User: The target is a bacterial adhesin: MKKHLTGMIVTGLLSAPALAQEFTCQLENNKYVSVVVEKGKTPAYRYGTLAKPEITLPVKGNAKNGVYVGQTMFSGGGSAYIRFENGPFNYVVYSGMGRGWEFTGLAVYKGDKVINKKVCKTDLGIYDVLNYGLPEDESGEIYAMDPNSQ

The starting binder is a nanobody: QVQLVESGGGMVQPGGSLRLSCAASGFTVYGNEMSWVRRAPGKGPEWVSTIEPGSGDTSYADSVKGRFTISRDNAKNTLYLQMNSLKPEDTALYYCTANATVTIGGEPKLWWYWGQGTQVTVSS

Structure prediction before any mutation:
């Protein structure tokens, strides 16, 4: 598609300008979780207070530090997530909604078992994760939001 | 390849009407669950309405029952939301969403898709 040579906006029309997008919520424990996503760059995850991060992902040099997106569907809606690997742990930031419910937050997994979950007090807004250009999660069913675990 | 494009938003006075459209490509509106979701300023997303694949059975949030009507035109592959008796609390960014199966590389894939949204503002 690089043959579009309309000179006025020849600005390489070929790919949309990459813009960084930040998604942030305050969790029920008053800590903040945020994710910064920009096409063509490794996303960044931060957890902690506004003044000081306690966890920053991905961890440089970690053998398992991938970042993936996934979705699960529910009647009238679904759940979307971004998963940050850190060794045997997975930090999954999700937004979900369906008929008469909404739930967003952070789930931490060890292997395929949830070991910690925190609900956002505010909306996180990561519903259209497919538009971020991140690898789809091939094992996404493990990390899918379970409506019963809200 | 999958695309949902909403249109028809705008500014309207209380008691007025708007019709939103969502043009779908990459899958059929007939064969997939289609919904409208809205996000009011400072609030999380709220489900508004769903039309079921095949049967076309409809459902609505209590806050919009009797005022809003979801429909589809299968020949144009387009979803609609007719909004009547609009209230200031209907002010929101309205999204078309789909739980849709799309074939990629000969394999079906089932995903939750969102459009970009169309703004509806109800004010004097």
């Amino acid at each position: 598609m690089k043959k579009h040579l309309t000179g006025m906006i020849v600005t390489g029309l070929l790919s949309a300008p990459a813009l960084a997008q930040e998604f942030t919520c305050q969790l029920e424990n008053n800590k903040y979780v945020s994710v910064v996503v920009e096409k063509g760059k490794t996303p960044a995850y931060r957890y902690g207070t506004l003044a000081k991060p306690e966890i920053t992902l991905p961890v440089k040099g970690n053998a398992k530090n991938g970042v993936y997106v996934g979705q699960t569907m529910f009647s009238g809606g679904g759940s979307a997530y971004i998963r940050f690997e850190n060794g045997p742990f997975n930090y999954v930031v999700y937004s979900g909604m369906g008929r008469g419910w909404e739930f967003t937050g952070l789930a931490v997994y060890k292997g395929d078992k949830v070991i910690n979950k925190k609900v956002c007090k505010t909306d996180l807004g990561i519903y259209d994760v497919l538009n971020y250009g991140l690898p789809e999660d091939e094992s996404g069913e493990i990390y899918a939001m379970d409506p019963n675990s809200q | 390849q999958v695309q949902l494009v909403e249109s028809g938003g705008g500014m309207v006075q209380p008691g007025g009407s708007l019709r939103l459209s969502c043009a779908a490509s990459g899958f059929t509106v007939y064969g997939n669950e289609m919904s409208w979701v809205r996000r009011a300023p400072g609030k999380g997303p709220e489900w508004v309405s769903t039309i079921e694949p095949g049967s076309g059975d409809t459902s609505y949030a209590d806050s919009v029952k009797g005022r809003f009507t979801i429909s589809r035109d299968n020949a144009k592959n387009t979803l609609y939301l007719q909004m009547n008796s609009l209230k200031p609390e209907d002010t929101a960014l309205y999204y078309c969403t789909a739980n849709a199966t799309v074939t990629i590389g000969g394999e079906p894939k089932l995903w939750w898709y969102w459009g970009q949204g169309t703004q509806v503002t109800v004010s004097s």

All structures and binding outcomes here are computed, not measured.

Numbering each chain sequentially, what do T50->W and S59->E in the binder's CDR2 do?

Reply: Together they are expected to hurt binding. T50 rests against target R99 and S59 hydrogen-bonds to it, but the variant has no reliably modelled binding position. Glutamate could suit an arginine, so tryptophan's bulk may be responsible, though neither mutation is isolated.

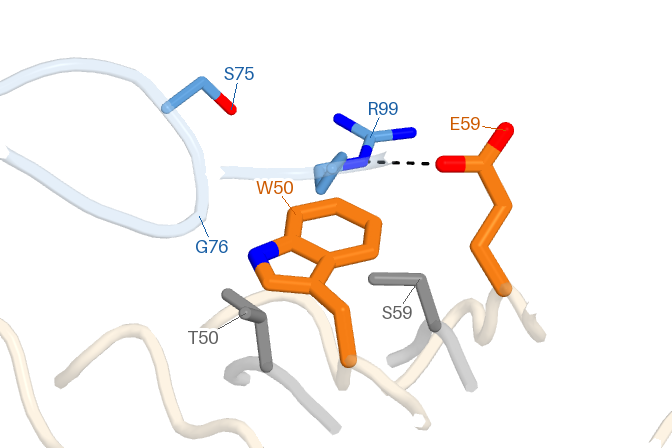
T50->W and S59->E near target G76 and R99, with old side chains gray, new ones orange and target residues blue. These views use one predicted model apiece and draw its polar contacts as dashes; the text goes by what most predictions agree on, which may be fewer bonds.

User: What about N99->S and K109->H in CDR3?

Reply: Predicted affinity falls. Binder N99 touches target M73 and hydrogen-bonds to the backbone of F74 and G77, while K109 only grazes target E136. With both replaced, the binder's placement becomes uncertain.

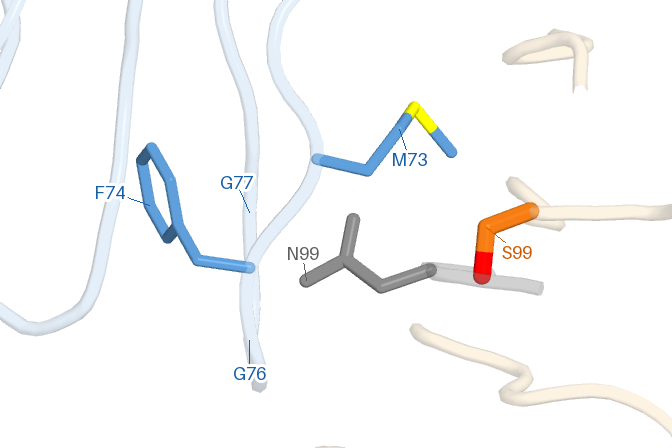
N99->S near target M73, F74 and G77.

User: And S35->M in CDR1?

Reply: This is expected to reduce affinity. S35 just reaches target G76, and no dependable complex emerges with methionine, perhaps because a long side chain lacks room against that loop.

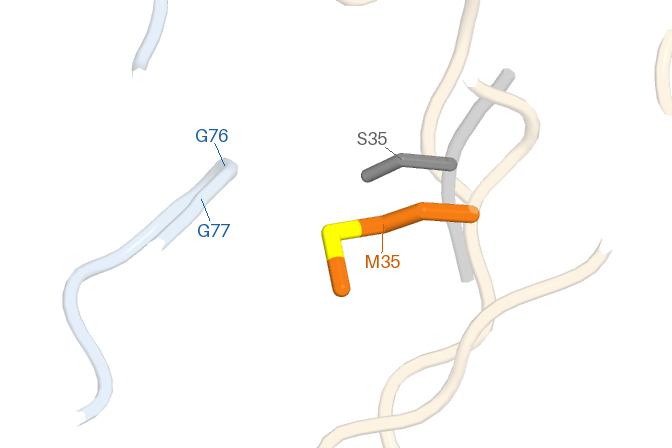
S35->M beside target G76 and G77.

User: How do K109->T and L110->F in CDR3 fare?

Reply: They are predicted to diminish binding. L110 makes a hydrophobic contact with target M73, and K109 brushes target E136. A rigid ring may fit less well there, but the variant's modelled position is too doubtful to tell.

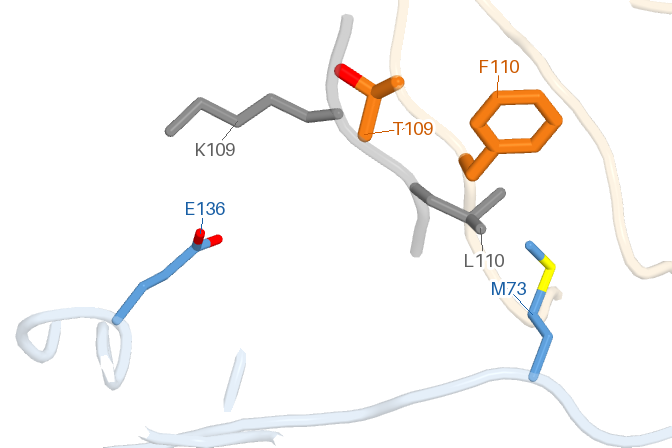
K109->T and L110->F near target M73 and E136.

User: What does N99->M do in the binder?

Reply: It is expected to hurt. A methionine side chain cannot reproduce asparagine's hydrogen bonds to the target backbone at F74 and G77, which may be why no clear binding arrangement appears.

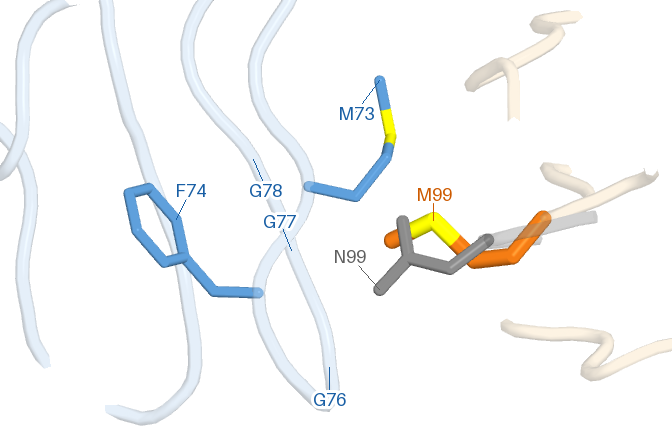
N99->M among target M73, F74, G77 and G78.

User: And N99->S alone?

Reply: Predicted affinity falls, even without K109->H, and the binder's placement is again unclear. Serine is polar but probably too short to reach the target backbone as asparagine does.

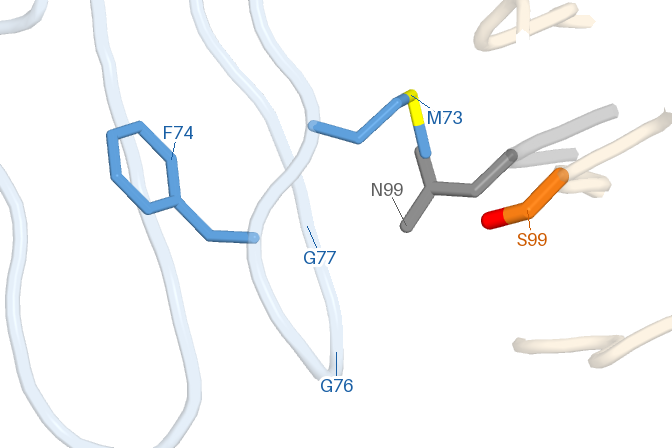
N99->S beside target M73, F74, G76 and G77.

User: What happens with S35->R and L110->I?

Reply: The pair is expected to reduce affinity. The original residues meet target G76, lightly, and M73, while their replacements cannot be placed reliably. Arginine may crowd the loop, as suspected for methionine at position 35. The starting sequence remains the working design.

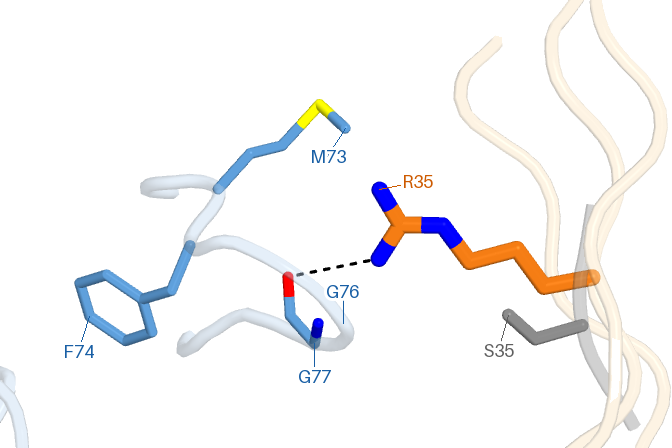
S35->R near target F74, G76 and G77.

User: What about L110->I with W111->H in CDR3?

Reply: Predicted affinity rises sharply, and this becomes the working design. I110 keeps the contact with target M73. W111 lies against target Q71, L130 and E136; histidine gives up Q71, keeps the others and adds a hydrogen bond to E136. Binder W112 also gains contact with target M73. A smaller polar ring plausibly suits this partly acidic patch, though both mutations may contribute.

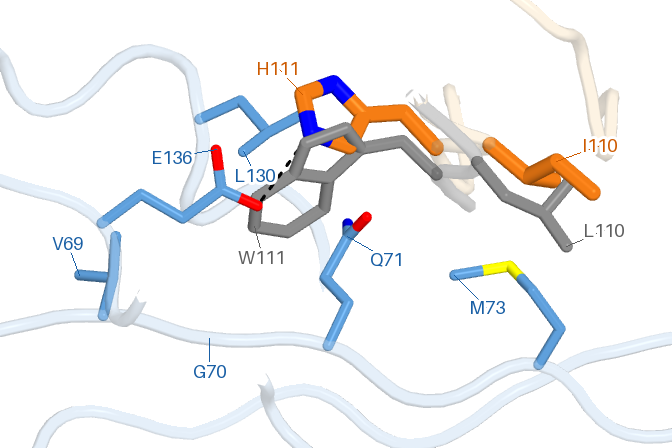
L110->I and W111->H near target Q71, M73, L130 and E136.

User: What if H111->I follows?

Reply: That is predicted to diminish binding greatly. Isoleucine touches target Q71 and L130 but loses E136, hydrogen bond included. This suggests that hydrophobic contact alone cannot replace histidine's polar interaction, and H111 stays.

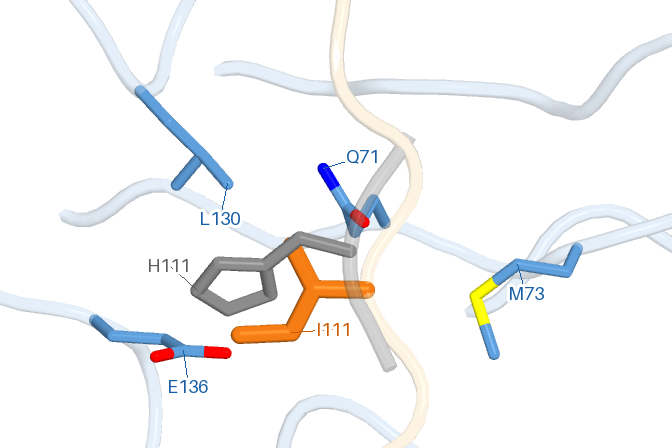
H111->I beside target Q71, L130 and E136.

User: How does the binder respond to N99->H?

Reply: The mutation is expected to enhance affinity substantially, and it joins the working design. Like the asparagine it replaces, histidine touches target M73 and hydrogen-bonds to the backbone of G77, so the contacts do not explain the gain. Its ring may fill the space better while preserving that bond.

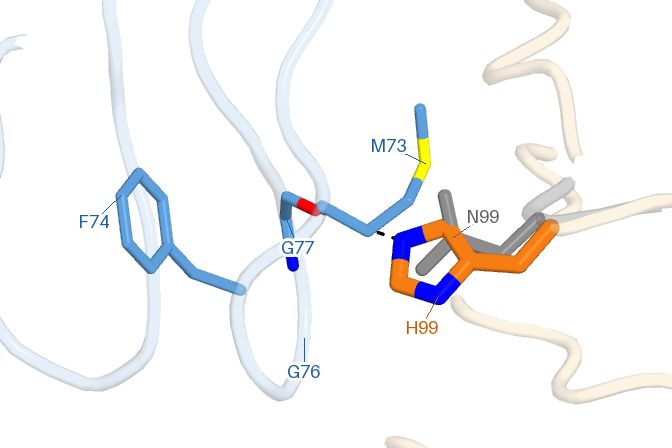
N99->H near target M73, F74 and G77.

User: What about W112->L in CDR3?

Reply: Predicted affinity falls steeply. Tryptophan spans target M73, G77, G78, S79, M97 and Y127. Leucine retains only the glycine contacts and the hydrogen bond from its backbone to target Q71, apparently being too small to cover this surface. Binder W114 picks up target M97, but K109 loses the salt bridge to target E136 that it makes in the working design.

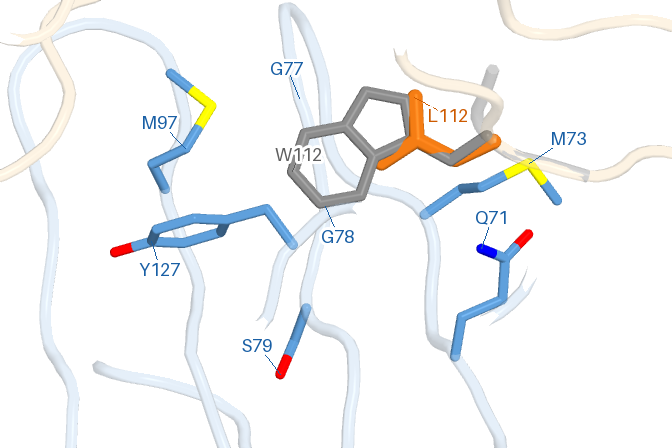
W112->L among target Q71, M73, G77, M97 and Y127.

User: And H99->P with H111->R?

Reply: These are expected to hurt badly, leaving no trustworthy model of the complex. Proline cannot donate H99's hydrogen bond to target G77. Arginine could pair with target E136 but may be too long for H111's spot beside target L130. Either could be responsible.

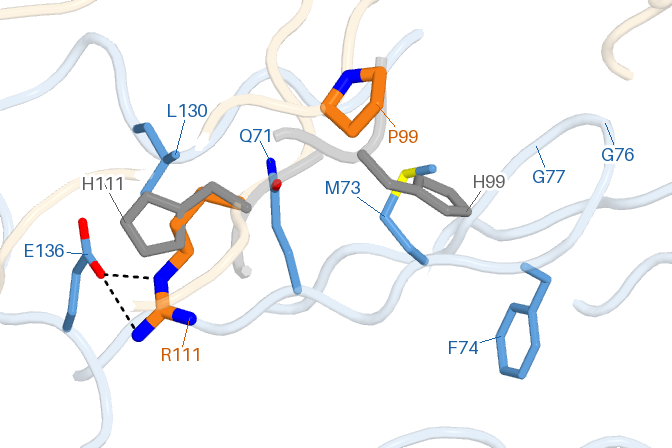
H99->P and H111->R near target M73, G77, L130 and E136.

User: What does I110->V do?

Reply: Predicted affinity is essentially unchanged, so the working design keeps I110. Both branched hydrophobic side chains reach target M73, and isoleucine's extra carbon seems to matter little.

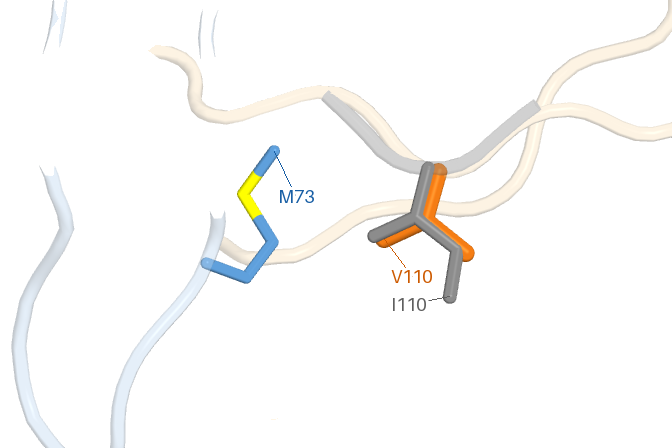
I110->V beside target M73.

User: How about E52->R in CDR2 with W112->L?

Reply: This variant is expected to reduce affinity severely, and its binding position is unresolved. E52 forms a salt bridge with target R99, which arginine would probably repel. However, W112->L is already predicted to be very costly alone, so the charge reversal's share is unknown.

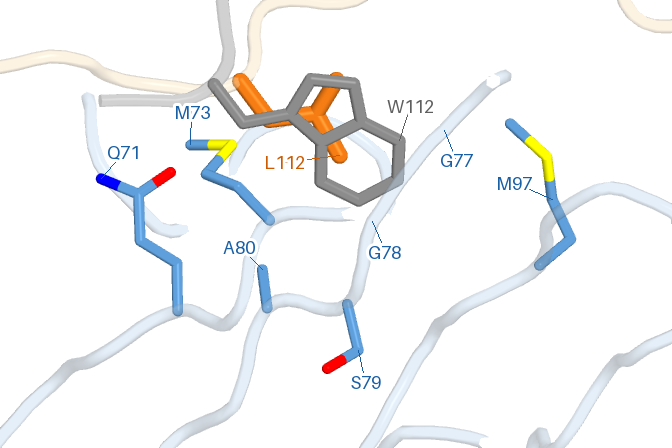
W112->L near target Q71, M73, S79 and M97.

User: What do H99->T and H111->W do?

Reply: They are expected to hurt considerably. The histidines hydrogen-bond to target G77 and E136, and with these replacements the binder cannot be placed with confidence. Threonine may be too short, while tryptophan restores a residue that lacks the E136 bond in the starting design.

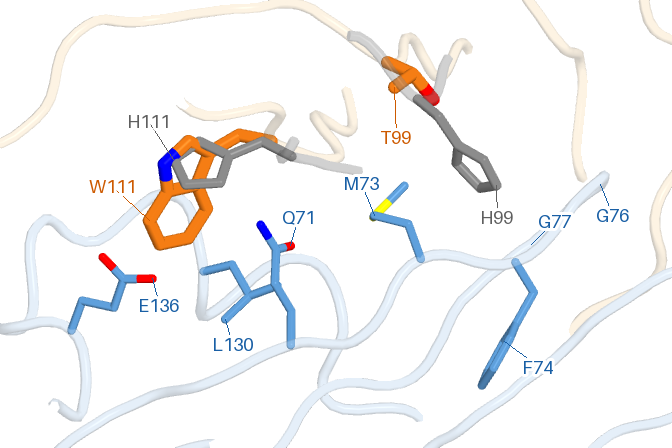
H99->T and H111->W near target M73, G77, L130 and E136.

User: What about E33->W in CDR1 with E52->N?

Reply: They are predicted to diminish binding strongly. Binder E33 hydrogen-bonds to the backbone of target G76, and E52 pairs with target R99. No convincing complex emerges, possibly because tryptophan crowds the loop, because asparagine lacks the charge, or both. The working design keeps both glutamates.

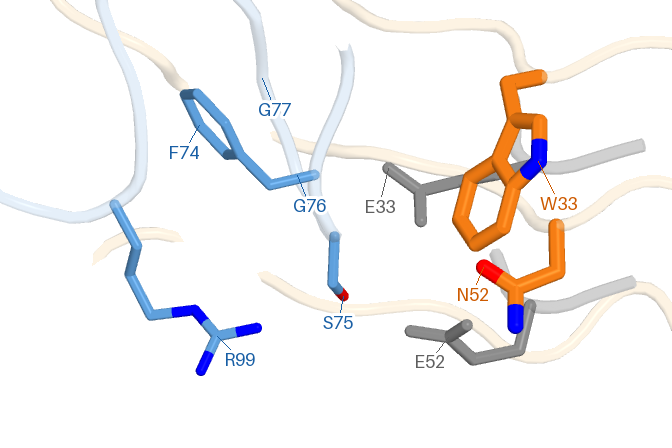
E33->W and E52->N near target G76 and R99.

User: And T50->D in CDR2 with K109->I in CDR3?

Reply: The pair is expected to reduce affinity greatly. In the working design T50 only skims target G76 and R99, whereas aspartate forms a salt bridge with that arginine. Isoleucine, however, makes no lasting contact, losing K109's salt bridge to target E136 and hydrogen bond to the backbone of target E138. That loss may outweigh the new bridge, though neither mutation is tried alone.

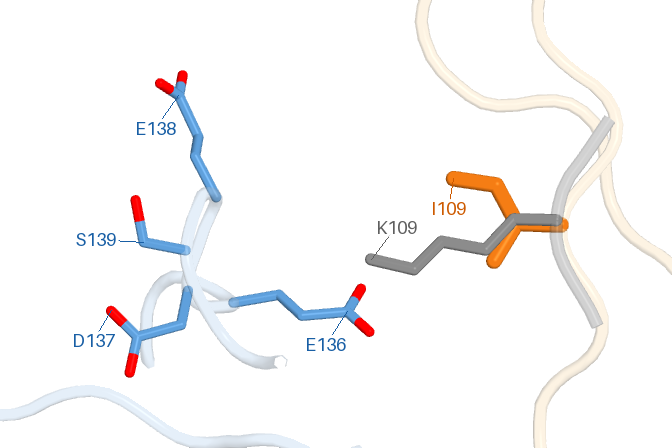
K109->I beside target E136, D137 and E138.

User: Which design comes out best, and what does this target want?

Reply: The best carries N99->H, L110->I and W111->H, with a confidently modelled interface and predicted affinity far above the start: QVQLVESGGGMVQPGGSLRLSCAASGFTVYGNEMSWVRRAPGKGPEWVSTIEPGSGDTSYADSVKGRFTISRDNAKNTLYLQMNSLKPEDTALYYCTAHATVTIGGEPKIHWYWGQGTQVTVSS

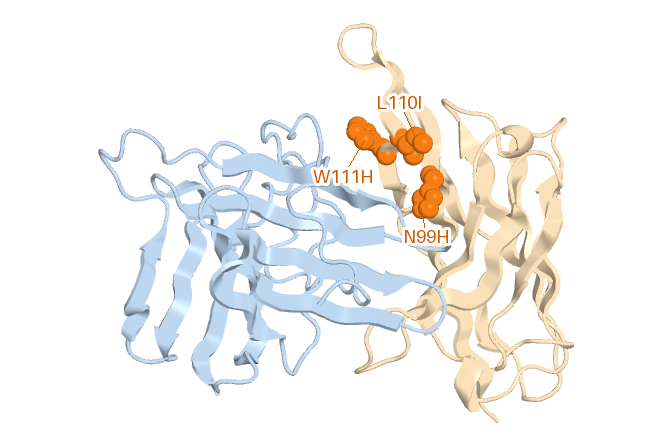
The final complex, with the target pale blue, the binder pale orange and the mutated side chains as orange spheres.

The predictions favor histidine at binder position 99 for target M73 and the G77 backbone, histidine at 111 for target L130 and E136, and tryptophan at 112 for broad coverage. Isoleucine or valine at 110 suits target M73.

The modelled interface also pairs charges: binder K109 with target E136, E52 with target R99, and R39 with target D123. Binder E33 and S59 add hydrogen bonds, while framework V37, P45, W47 and W114 cover the target around M97, R99 and Y127.

The predictions disfavor long side chains at binder position 35, serine or methionine at 99, isoleucine at 111 and leucine at 112. Replacing E52 or K109 also looks risky, although those mutations appear only alongside others.